Antibody Fv variants against the protein O46895

The site considered here, on the protein with UniProt accession O46895, mixes basic side chains with hydrophobic ones across helices, strands and loops. A binder must cover the nonpolar surface while compensating any charged or polar group that it removes from water. All structures and binding effects described here come from computation, and none has been measured experimentally.

Target sequence: MGSNKIKNLVQYEIQDFVSLNKMDTKSHDSLNLNVSKKSRYLLHRVLTNQLINNRSGNACTKTRSEVEGGGKKPWKQKGTGNARAGSSNSPLWKGGGVTFGPKPRTFSNKTNKKERLLALTTALYLKSNNTKVINLDNLDFTNLKTRDLVIKCSNLIENYKKDQKILFVAEPTASGLWRYVKNISNVDLIYTTGLDLKKILQAHHIIFTCKALNDVKEVFNEQ

Starting Fv: VH: EVQLVESGGGLVKPGGSLRLSCAASGFTFDDYYMHWVRQAPGKGLEWVGEIYPATGFTDYNEKFKSRFTISLDNSKNTLYLQMGSLRAEDTAVYYCARESFTLYDWGPGEYFDSWGQGTTVTVSS VL: DIVMTQSPDSLAVSLGERATISCKASQSVDYYGSSYMNWYQQKPGQPPKLLIYDASNRATGIPARFSGSGSGTDFTLTISSLEPEDFATYYCQQSGDWPYTFGQGTKLEIK

Modelled complex:
Amino acid sequence: MGSNKIKNLVQYEIQDFVSLNKMDTKSHDSLNLNVSKKSRYLLHRVLTNQLINNRSGNACTKTRSEVEGGGKKPWKQKGTGNARAGSSNSPLWKGGGVTFGPKPRTFSNKTNKKERLLALTTALYLKSNNTKVINLDNLDFTNLKTRDLVIKCSNLIENYKKDQKILFVAEPTASGLWRYVKNISNVDLIYTTGLDLKKILQAHHIIFTCKALNDVKEVFNEQ
Amino acid sequence: EVQLVESGGGLVKPGGSLRLSCAASGFTFDDYYMHWVRQAPGKGLEWVGEIYPATGFTDYNEKFKSRFTISLDNSKNTLYLQMGSLRAEDTAVYYCARESFTLYDWGPGEYFDSWGQGTTVTVSS
Amino acid sequence: DIVMTQSPDSLAVSLGERATISCKASQSVDYYGSSYMNWYQQKPGQPPKLLIYDASNRATGIPARFSGSGSGTDFTLTISSLEPEDFATYYCQQSGDWPYTFGQGTKLEIK
Repeated sequence: MGSNKIKNLVQYEIQDFVSLNKMDTKSHDSLNLNVSKKSRYLLHRVLTNQLINNRSGNACTKTRSEVEGGGKKPWKQKGTGNARAGSSNSPLWKGGGVTFGPKPRTFSNKTNKKERLLALTTALYLKSNNTKVINLDNLDFTNLKTRDLVIKCSNLIENYKKDQKILFVAEPTASGLWRYVKNISNVDLIYTTGLDLKKILQAHHIIFTCKALNDVKEVFNEQ
Repeated sequence: EVQLVESGGGLVKPGGSLRLSCAASGFTFDDYYMHWVRQAPGKGLEWVGEIYPATGFTDYNEKFKSRFTISLDNSKNTLYLQMGSLRAEDTAVYYCARESFTLYDWGPGEYFDSWGQGTTVTVSS
Repeated sequence: DIVMTQSPDSLAVSLGERATISCKASQSVDYYGSSYMNWYQQKPGQPPKLLIYDASNRATGIPARFSGSGSGTDFTLTISSLEPEDFATYYCQQSGDWPYTFGQGTKLEIK
């Protein structure tokens, strides 16, 4: 099934998050993104498998609200608020997708790593018009307030609306960013060690750090 | 209310060119794949191609790929079909249609939940 | 290309009686537990109107007398009790593979 893919180069201007001075955006970076010709059902297949595996994890650990809130379809974004943004975006969530002991066969659909990667790159391509890259090198986390982060997001994103979801994708060493993101209901964070198709699809805007973009290049350049 | 209004049809000589428009309203234009589908007189429906407005990504029925181009203007919520090297068999009613799939509400199905009234293209000498 | 073959090409049925239209795909249109098969109604001078999506789901506003069934390659549209407004041409359509393709149409006429 990998024969039905097309490589696309996506270029990003790098913006300084501290100043948000667009006149300083002389730097560029890019991703080569494989895109499935049958993108829509690939995304559905991989997303459905992710949600089934989460239900297996919920059953193994019990008390997970995703199972109890099962009146919503796994692939519909409306009602995906059952996962708290801060808690579900941990890059070390159970070893980055490591399976709990023997899984019941009926809850685990096989999705190979290549198919999952193709879904992630496909989703990122389809969202490329709403994706920004920022440089965090000058950000002092010790003096940053949540209100400052909200203002910076509103300046970075043209026509920003508070009901739109923003997803940060950051390198694991940027853990200080989580402390501010957790307090903003429409902003979420994932790390490059735990890329999450559901969160990427739910996001109206995606913001990579420069270091995170470099991390994902290595993951996606296996082609 | 979802509304799709095609325009730009008319009489064209073989070998000529024509651009069709589809004005969209009542929904978030960037969120939905948009399609062109045609119907020759007394015949069935034939898929022409699609575009995803947020990226400009297009795909075509191979039959038309060399002669037809789908494009858009997001500021006007308008879809276009540029047709070149027209032939008599291109005589048809051309519909624009909205697909149900979005990245934010992705059920398993891909179907055309909204159609315009169509615009007629006649290719004859 | 997935070829969609409808039968019959035309069908004459009395008001209040049941009509059944068949659609066969040249290969399966099932993916991940869903059948990518849709049905449209078209009256003269009008665009197609969605009736059934994903083989068996009625679109919003479609009367309960319309039902769809089937999976894989074989699909059926059933109108349980014909009304005067049901006389039209019906098309099946697959969305499982590119290009999307339609059946040739079945014209439903009053007997």

Antibody residues are marked VH or VL and numbered sequentially along each chain. Each round is compared with the parent sequence, meaning the best design up to that point.

Round 1 tests VH T55L + VL W98Y, and the prediction is weaker binding. The mutations put a larger, nonpolar side chain in CDR-H2 and a smaller aromatic ring in CDR-L3. Neither the starting Fv nor this variant can be placed reliably on the target, so contacts cannot explain the loss, and neither mutation can be blamed alone. Both are dropped.

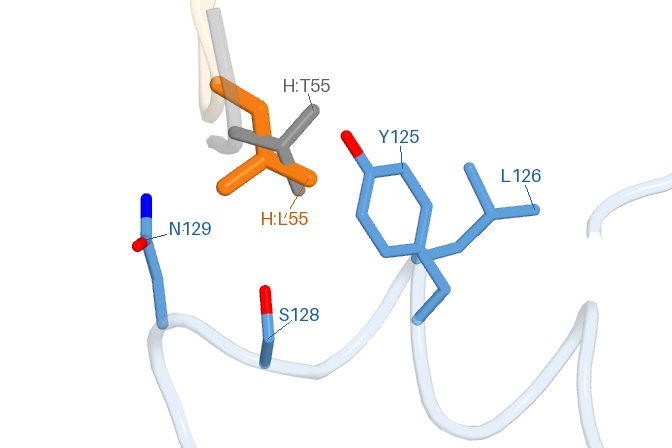
VH T55L is shown with target Y125, L126, S128 and N129, with the old side chain gray, the new one orange and target residues blue. The close-ups each come from a single predicted structure, whose polar contacts are dashed; a bond that most other predictions lack is treated as absent in the text.

In round 2, the predicted effect of VH T55V + VH W106F on binding is roughly neutral. Valine replaces a hydroxyl with a methyl group in CDR-H2, and phenylalanine shrinks a ring in CDR-H3. The binding geometry remains uncertain, and the result could reflect either two small effects or opposing ones. The parent sequence is unchanged.

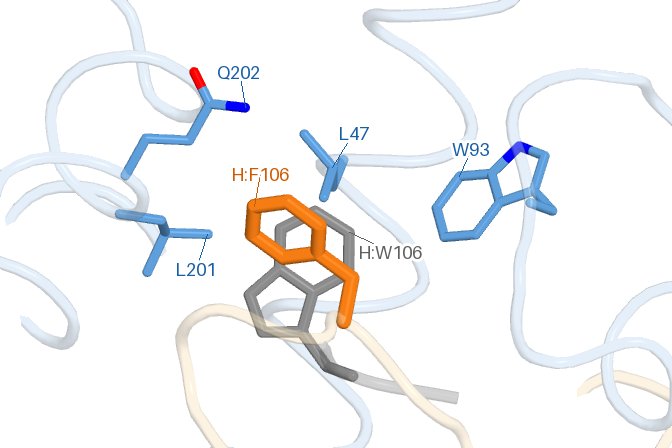
VH W106F is shown with target L47, W93, L201 and Q202, with the old binder overlaid on the new pose.

With VH A54S + VH T55S, in round 3, the Fv is predicted to bind more tightly. A defined complex now emerges. In CDR-H2, VH S54 hydrogen-bonds to the target loop residues N129 and N130, including a bond between backbones at N129, while VH S55 rests against the helical target residues Y125 and L126. Adding a hydroxyl at one position and removing a methyl at the next may let the loop sit closer, although the two contributions cannot be separated. Both serines enter the parent sequence.

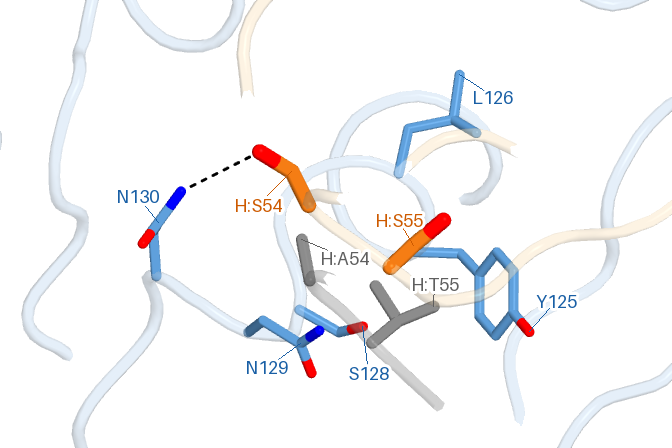
VH A54S + VH T55S is shown with target Y125, L126, S128, N129 and N130.

Relative to this parent sequence, VH F57M in round 4 keeps predicted affinity near baseline. In CDR-H2, the phenylalanine touches target V35, Y125 and L126, whereas methionine keeps only V35 and Y125. The Fv shifts, bringing VH W47 and VH D59 against target M1 and letting VH S54 hydrogen-bond to the backbone of target L126, while VL Y31 leaves target Y41. These gains and losses may roughly cancel. The mutation is not kept.

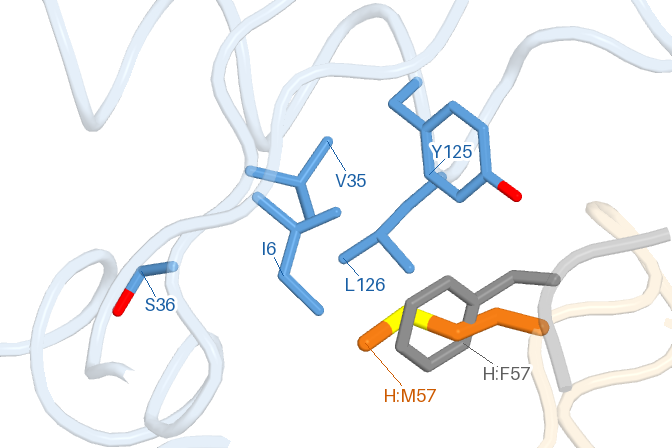
VH F57M is shown with target I6, V35, S36, Y125 and L126.

If the Fv is given VH L103I, as in round 5, it is expected to bind far worse. The CDR-H3 leucine fits against target L126, K127 and L201, but with isoleucine the complex is no longer well defined. The two residues are isomers, which suggests that shape matters here beyond hydrophobicity: branching closer to the backbone may spoil the fit or alter the loop. Leucine stays.

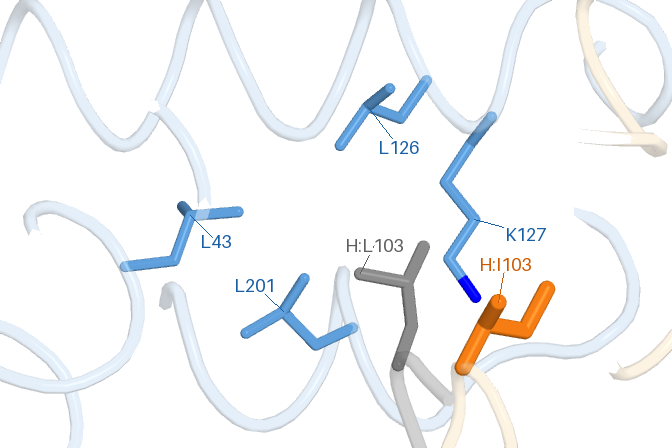
VH L103I is shown with target L43, L126, K127 and L201.

Round 6 tests VH S54D, and the prediction is much weaker binding. Serine hydrogen-bonds to target N129 and N130, whereas the aspartate variant has no dependable placement. A larger, charged group may be hard to fit and dehydrate at this close polar contact, even on a target rich in lysine. Serine is retained.

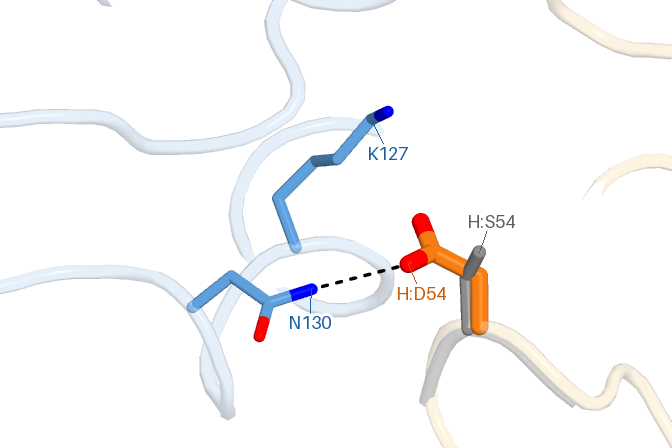
VH S54D is shown with target K127 and N130, with the old binder overlaid on the new pose.

In round 7, the computed effect of VH F57W on binding is favorable. Tryptophan keeps the contacts with target V35 and Y125, gives up L126, and reaches I6 on a strand and K37 in a loop. As the Fv moves, VH Y104 gains a hydrogen bond to the backbone of target A203, and VH E110 forms a salt bridge with target R40. The broader ring probably covers this largely nonpolar patch more fully, though the new polar contacts may also help. The mutation is carried forward.

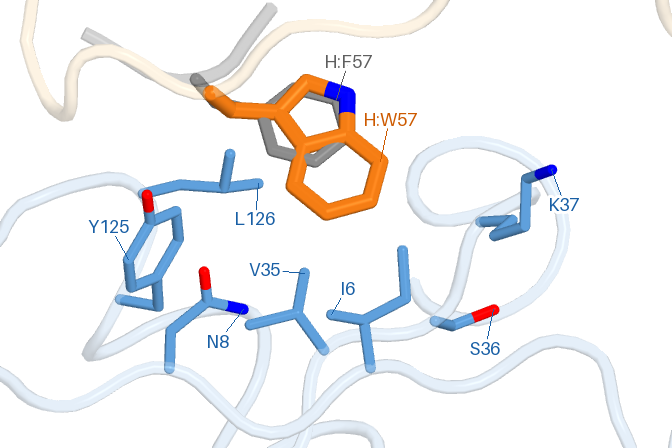
VH F57W is shown with target I6, N8, V35, S36, K37, Y125 and L126.

With VH S55Y, in round 8, the Fv is predicted to bind far more loosely. Serine lies against target Y125 and L126, and tyrosine leaves the orientation of the Fv unresolved. Although those neighbors might seem good partners for an aromatic ring, there is probably too little room for one. The parent sequence stands.

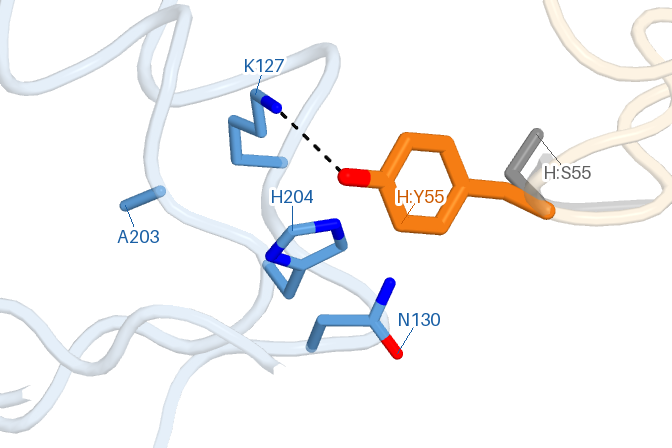
VH S55Y is shown with target K127, N130, A203 and H204, with the old binder overlaid on the new pose.

Against the same baseline, VH Y52V in round 9 sharply lowers predicted affinity. The CDR-H2 tyrosine contacts target L126, and no reliable complex is obtained with valine. Valine is chemically compatible with leucine, but it may be too short to reach it or to support the surrounding loop as the ring does. Tyrosine is kept.

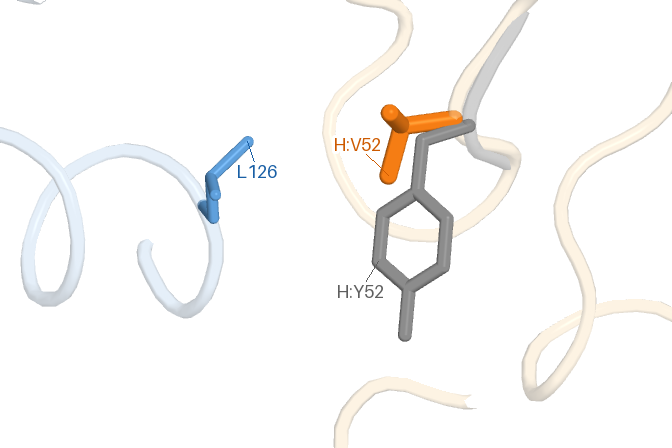
VH Y52V is shown with target L126, with the old binder overlaid on the new pose.

If the Fv is given VH E110Y, as in round 10, it is expected to bind better. The CDR-H3 glutamate lies along target R40 and forms a salt bridge with it. Tyrosine gives up the charge pair but contacts both R40 and its helical neighbor Y41, and an accompanying shift brings VH Y104 against target K127. Aromatic rings pair well with the flat guanidinium group of arginine, and the wider packing plausibly outweighs the lost salt bridge. The mutation joins the parent sequence.

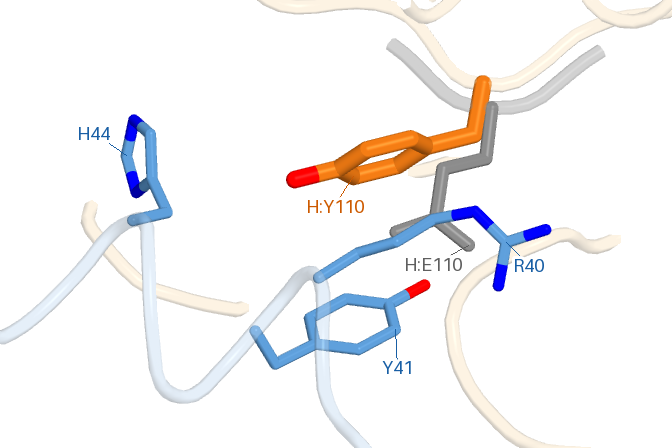
VH E110Y is shown with target R40, Y41 and H44.

Round 11 tests VL G33D, and the prediction is weaker binding. The CDR-L1 glycine has no persistent contact with the target, whereas aspartate touches target N82, A83 and R84 and hydrogen-bonds to the backbone of N82 and A83. In the shifted complex, VH D105 meets target W75, and VH W106 forms a backbone hydrogen bond with target T80. VH Y104 exchanges packing against target K127 for a hydrogen bond, and VH W57 loses target K37. The added contacts do not explain the decline, which may reflect disturbed packing or the loss of glycine's backbone freedom. Glycine stays.

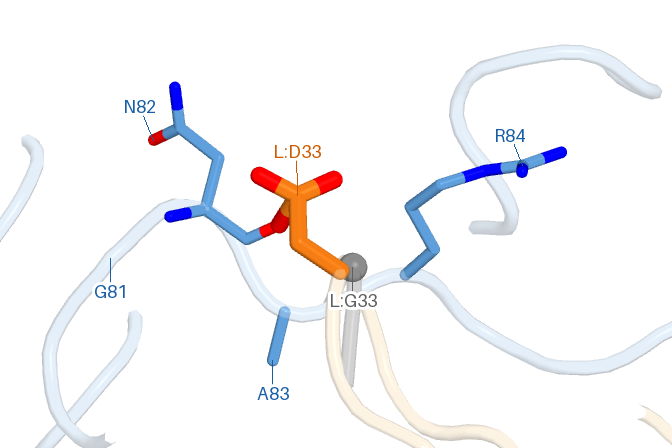
VL G33D is shown with target G81, N82, A83 and R84, with the old binder overlaid on the new pose.

In round 12, the modelled effect of VH Y104T on binding is about neutral. The CDR-H3 tyrosine spans target K127, Q202 and H204, while threonine reaches only Q202. Hydrogen bonds appear from VH D30 to target N130 and from VH D31 to target H204, and VH W57 trades target K37 for L126. Meanwhile VH Y33 loses its hydrogen bond to target S39, and VH Y110 leaves target Y41. The interface seems able to compensate for the missing ring, but the parent sequence keeps its tyrosine.

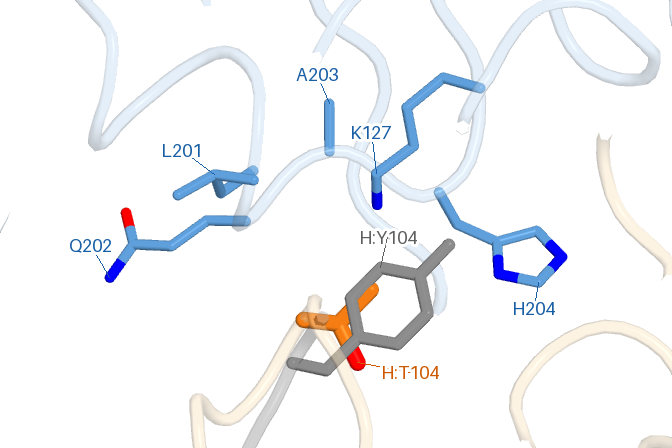
VH Y104T is shown with target K127, L201, Q202, A203 and H204.

With VH W57S, in round 13, the Fv is predicted to bind far more loosely. Tryptophan covers target I6, V35, K37 and Y125, of which serine retains only Y125. VH Y52 also separates from target L126, and the hydrogen bonds from VH Y33 to target S39 and from the VH P53 backbone to target N129 disappear. With methionine matching phenylalanine and tryptophan surpassing it, this suggests that hydrophobic bulk here both covers the patch and steadies nearby contacts. Tryptophan is retained.

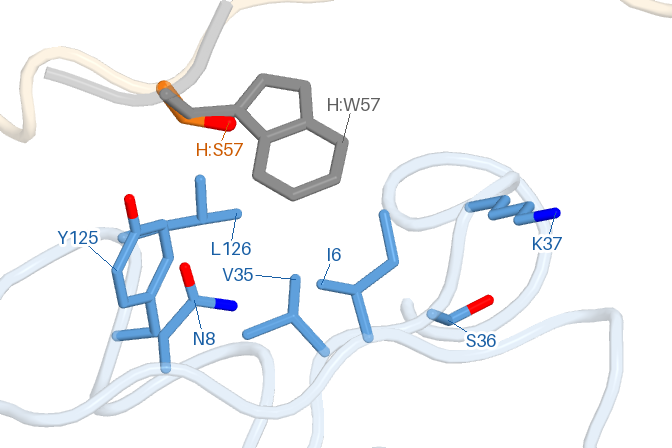
VH W57S is shown with target I6, N8, V35, S36, K37, Y125 and L126.

Relative to the parent sequence, VH S55W in round 14 greatly lowers predicted affinity. The close approach of serine to target Y125 and L126 gives way to a complex that cannot be modelled with confidence. As with tyrosine at this position, crowding is the likely cause. The mutation is dropped.

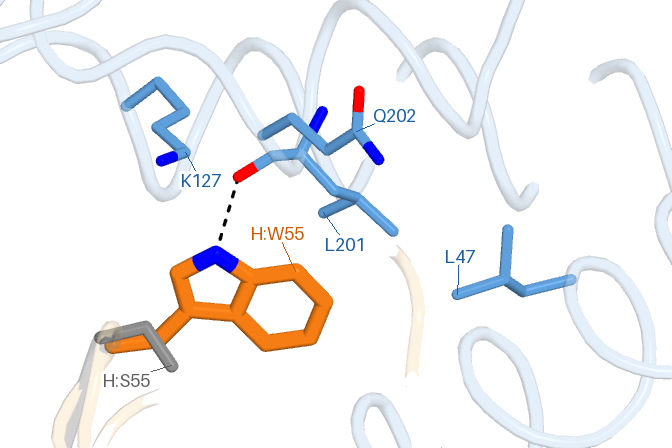
VH S55W is shown with target L47, K127, L201 and Q202, with the old binder overlaid on the new pose.

The best design overall carries VH A54S + VH T55S + VH F57W + VH E110Y. It is predicted to bind far better than the starting Fv, and its interface is modelled with moderate confidence.

Final Fv: VH: EVQLVESGGGLVKPGGSLRLSCAASGFTFDDYYMHWVRQAPGKGLEWVGEIYPSSGWTDYNEKFKSRFTISLDNSKNTLYLQMGSLRAEDTAVYYCARESFTLYDWGPGYYFDSWGQGTTVTVSS VL: DIVMTQSPDSLAVSLGERATISCKASQSVDYYGSSYMNWYQQKPGQPPKLLIYDASNRATGIPARFSGSGSGTDFTLTISSLEPEDFATYYCQQSGDWPYTFGQGTKLEIK

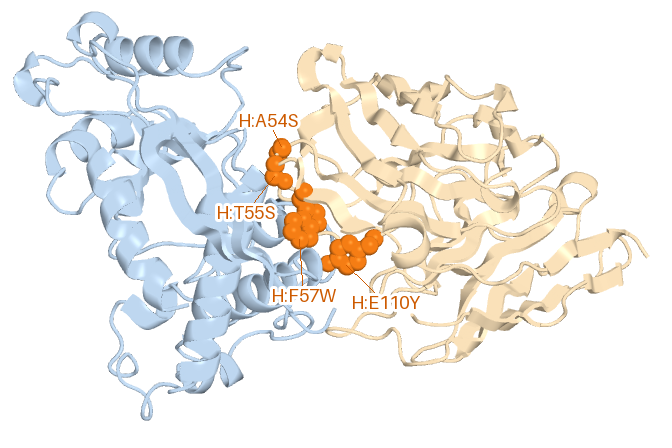
The whole final complex is shown with the target pale blue, the binder pale orange and the side chains that differ from the start as orange spheres.

In CDR-H2, the predictions favor small residues flanked by large aromatic ones. Serines at VH 54 and 55 approach target N129, N130, Y125 and L126, tyrosine at VH 52 meets target L126, and tryptophan at VH 57 covers the patch around target V35. In CDR-H3, they favor leucine at VH 103, against target L126, K127 and L201, and tyrosine over glutamate at VH 110, against target R40 and Y41. VH 104 accepts either tyrosine or threonine.

Other contacts appear in the final model but are not tested individually. Target R40 forms salt bridges with VH E50 and VH E99 and is flanked by the rings of VH Y33, VH F101 and VL W98, suggesting that it suits a pocket both acidic and aromatic. VH W106 covers target L43, H44, L47 and L201. VL Y31 and the backbones of VL S95 and VL G96 engage target Y41, VL Y32 meets target H44 and R45, and VL D97 pairs with target K38.

The predictions disfavor bulky rings at VH 55, aspartate at VH 54 or VL 33, short replacements for the rings at VH 52 and 57, and even the seemingly conservative isoleucine at VH 103.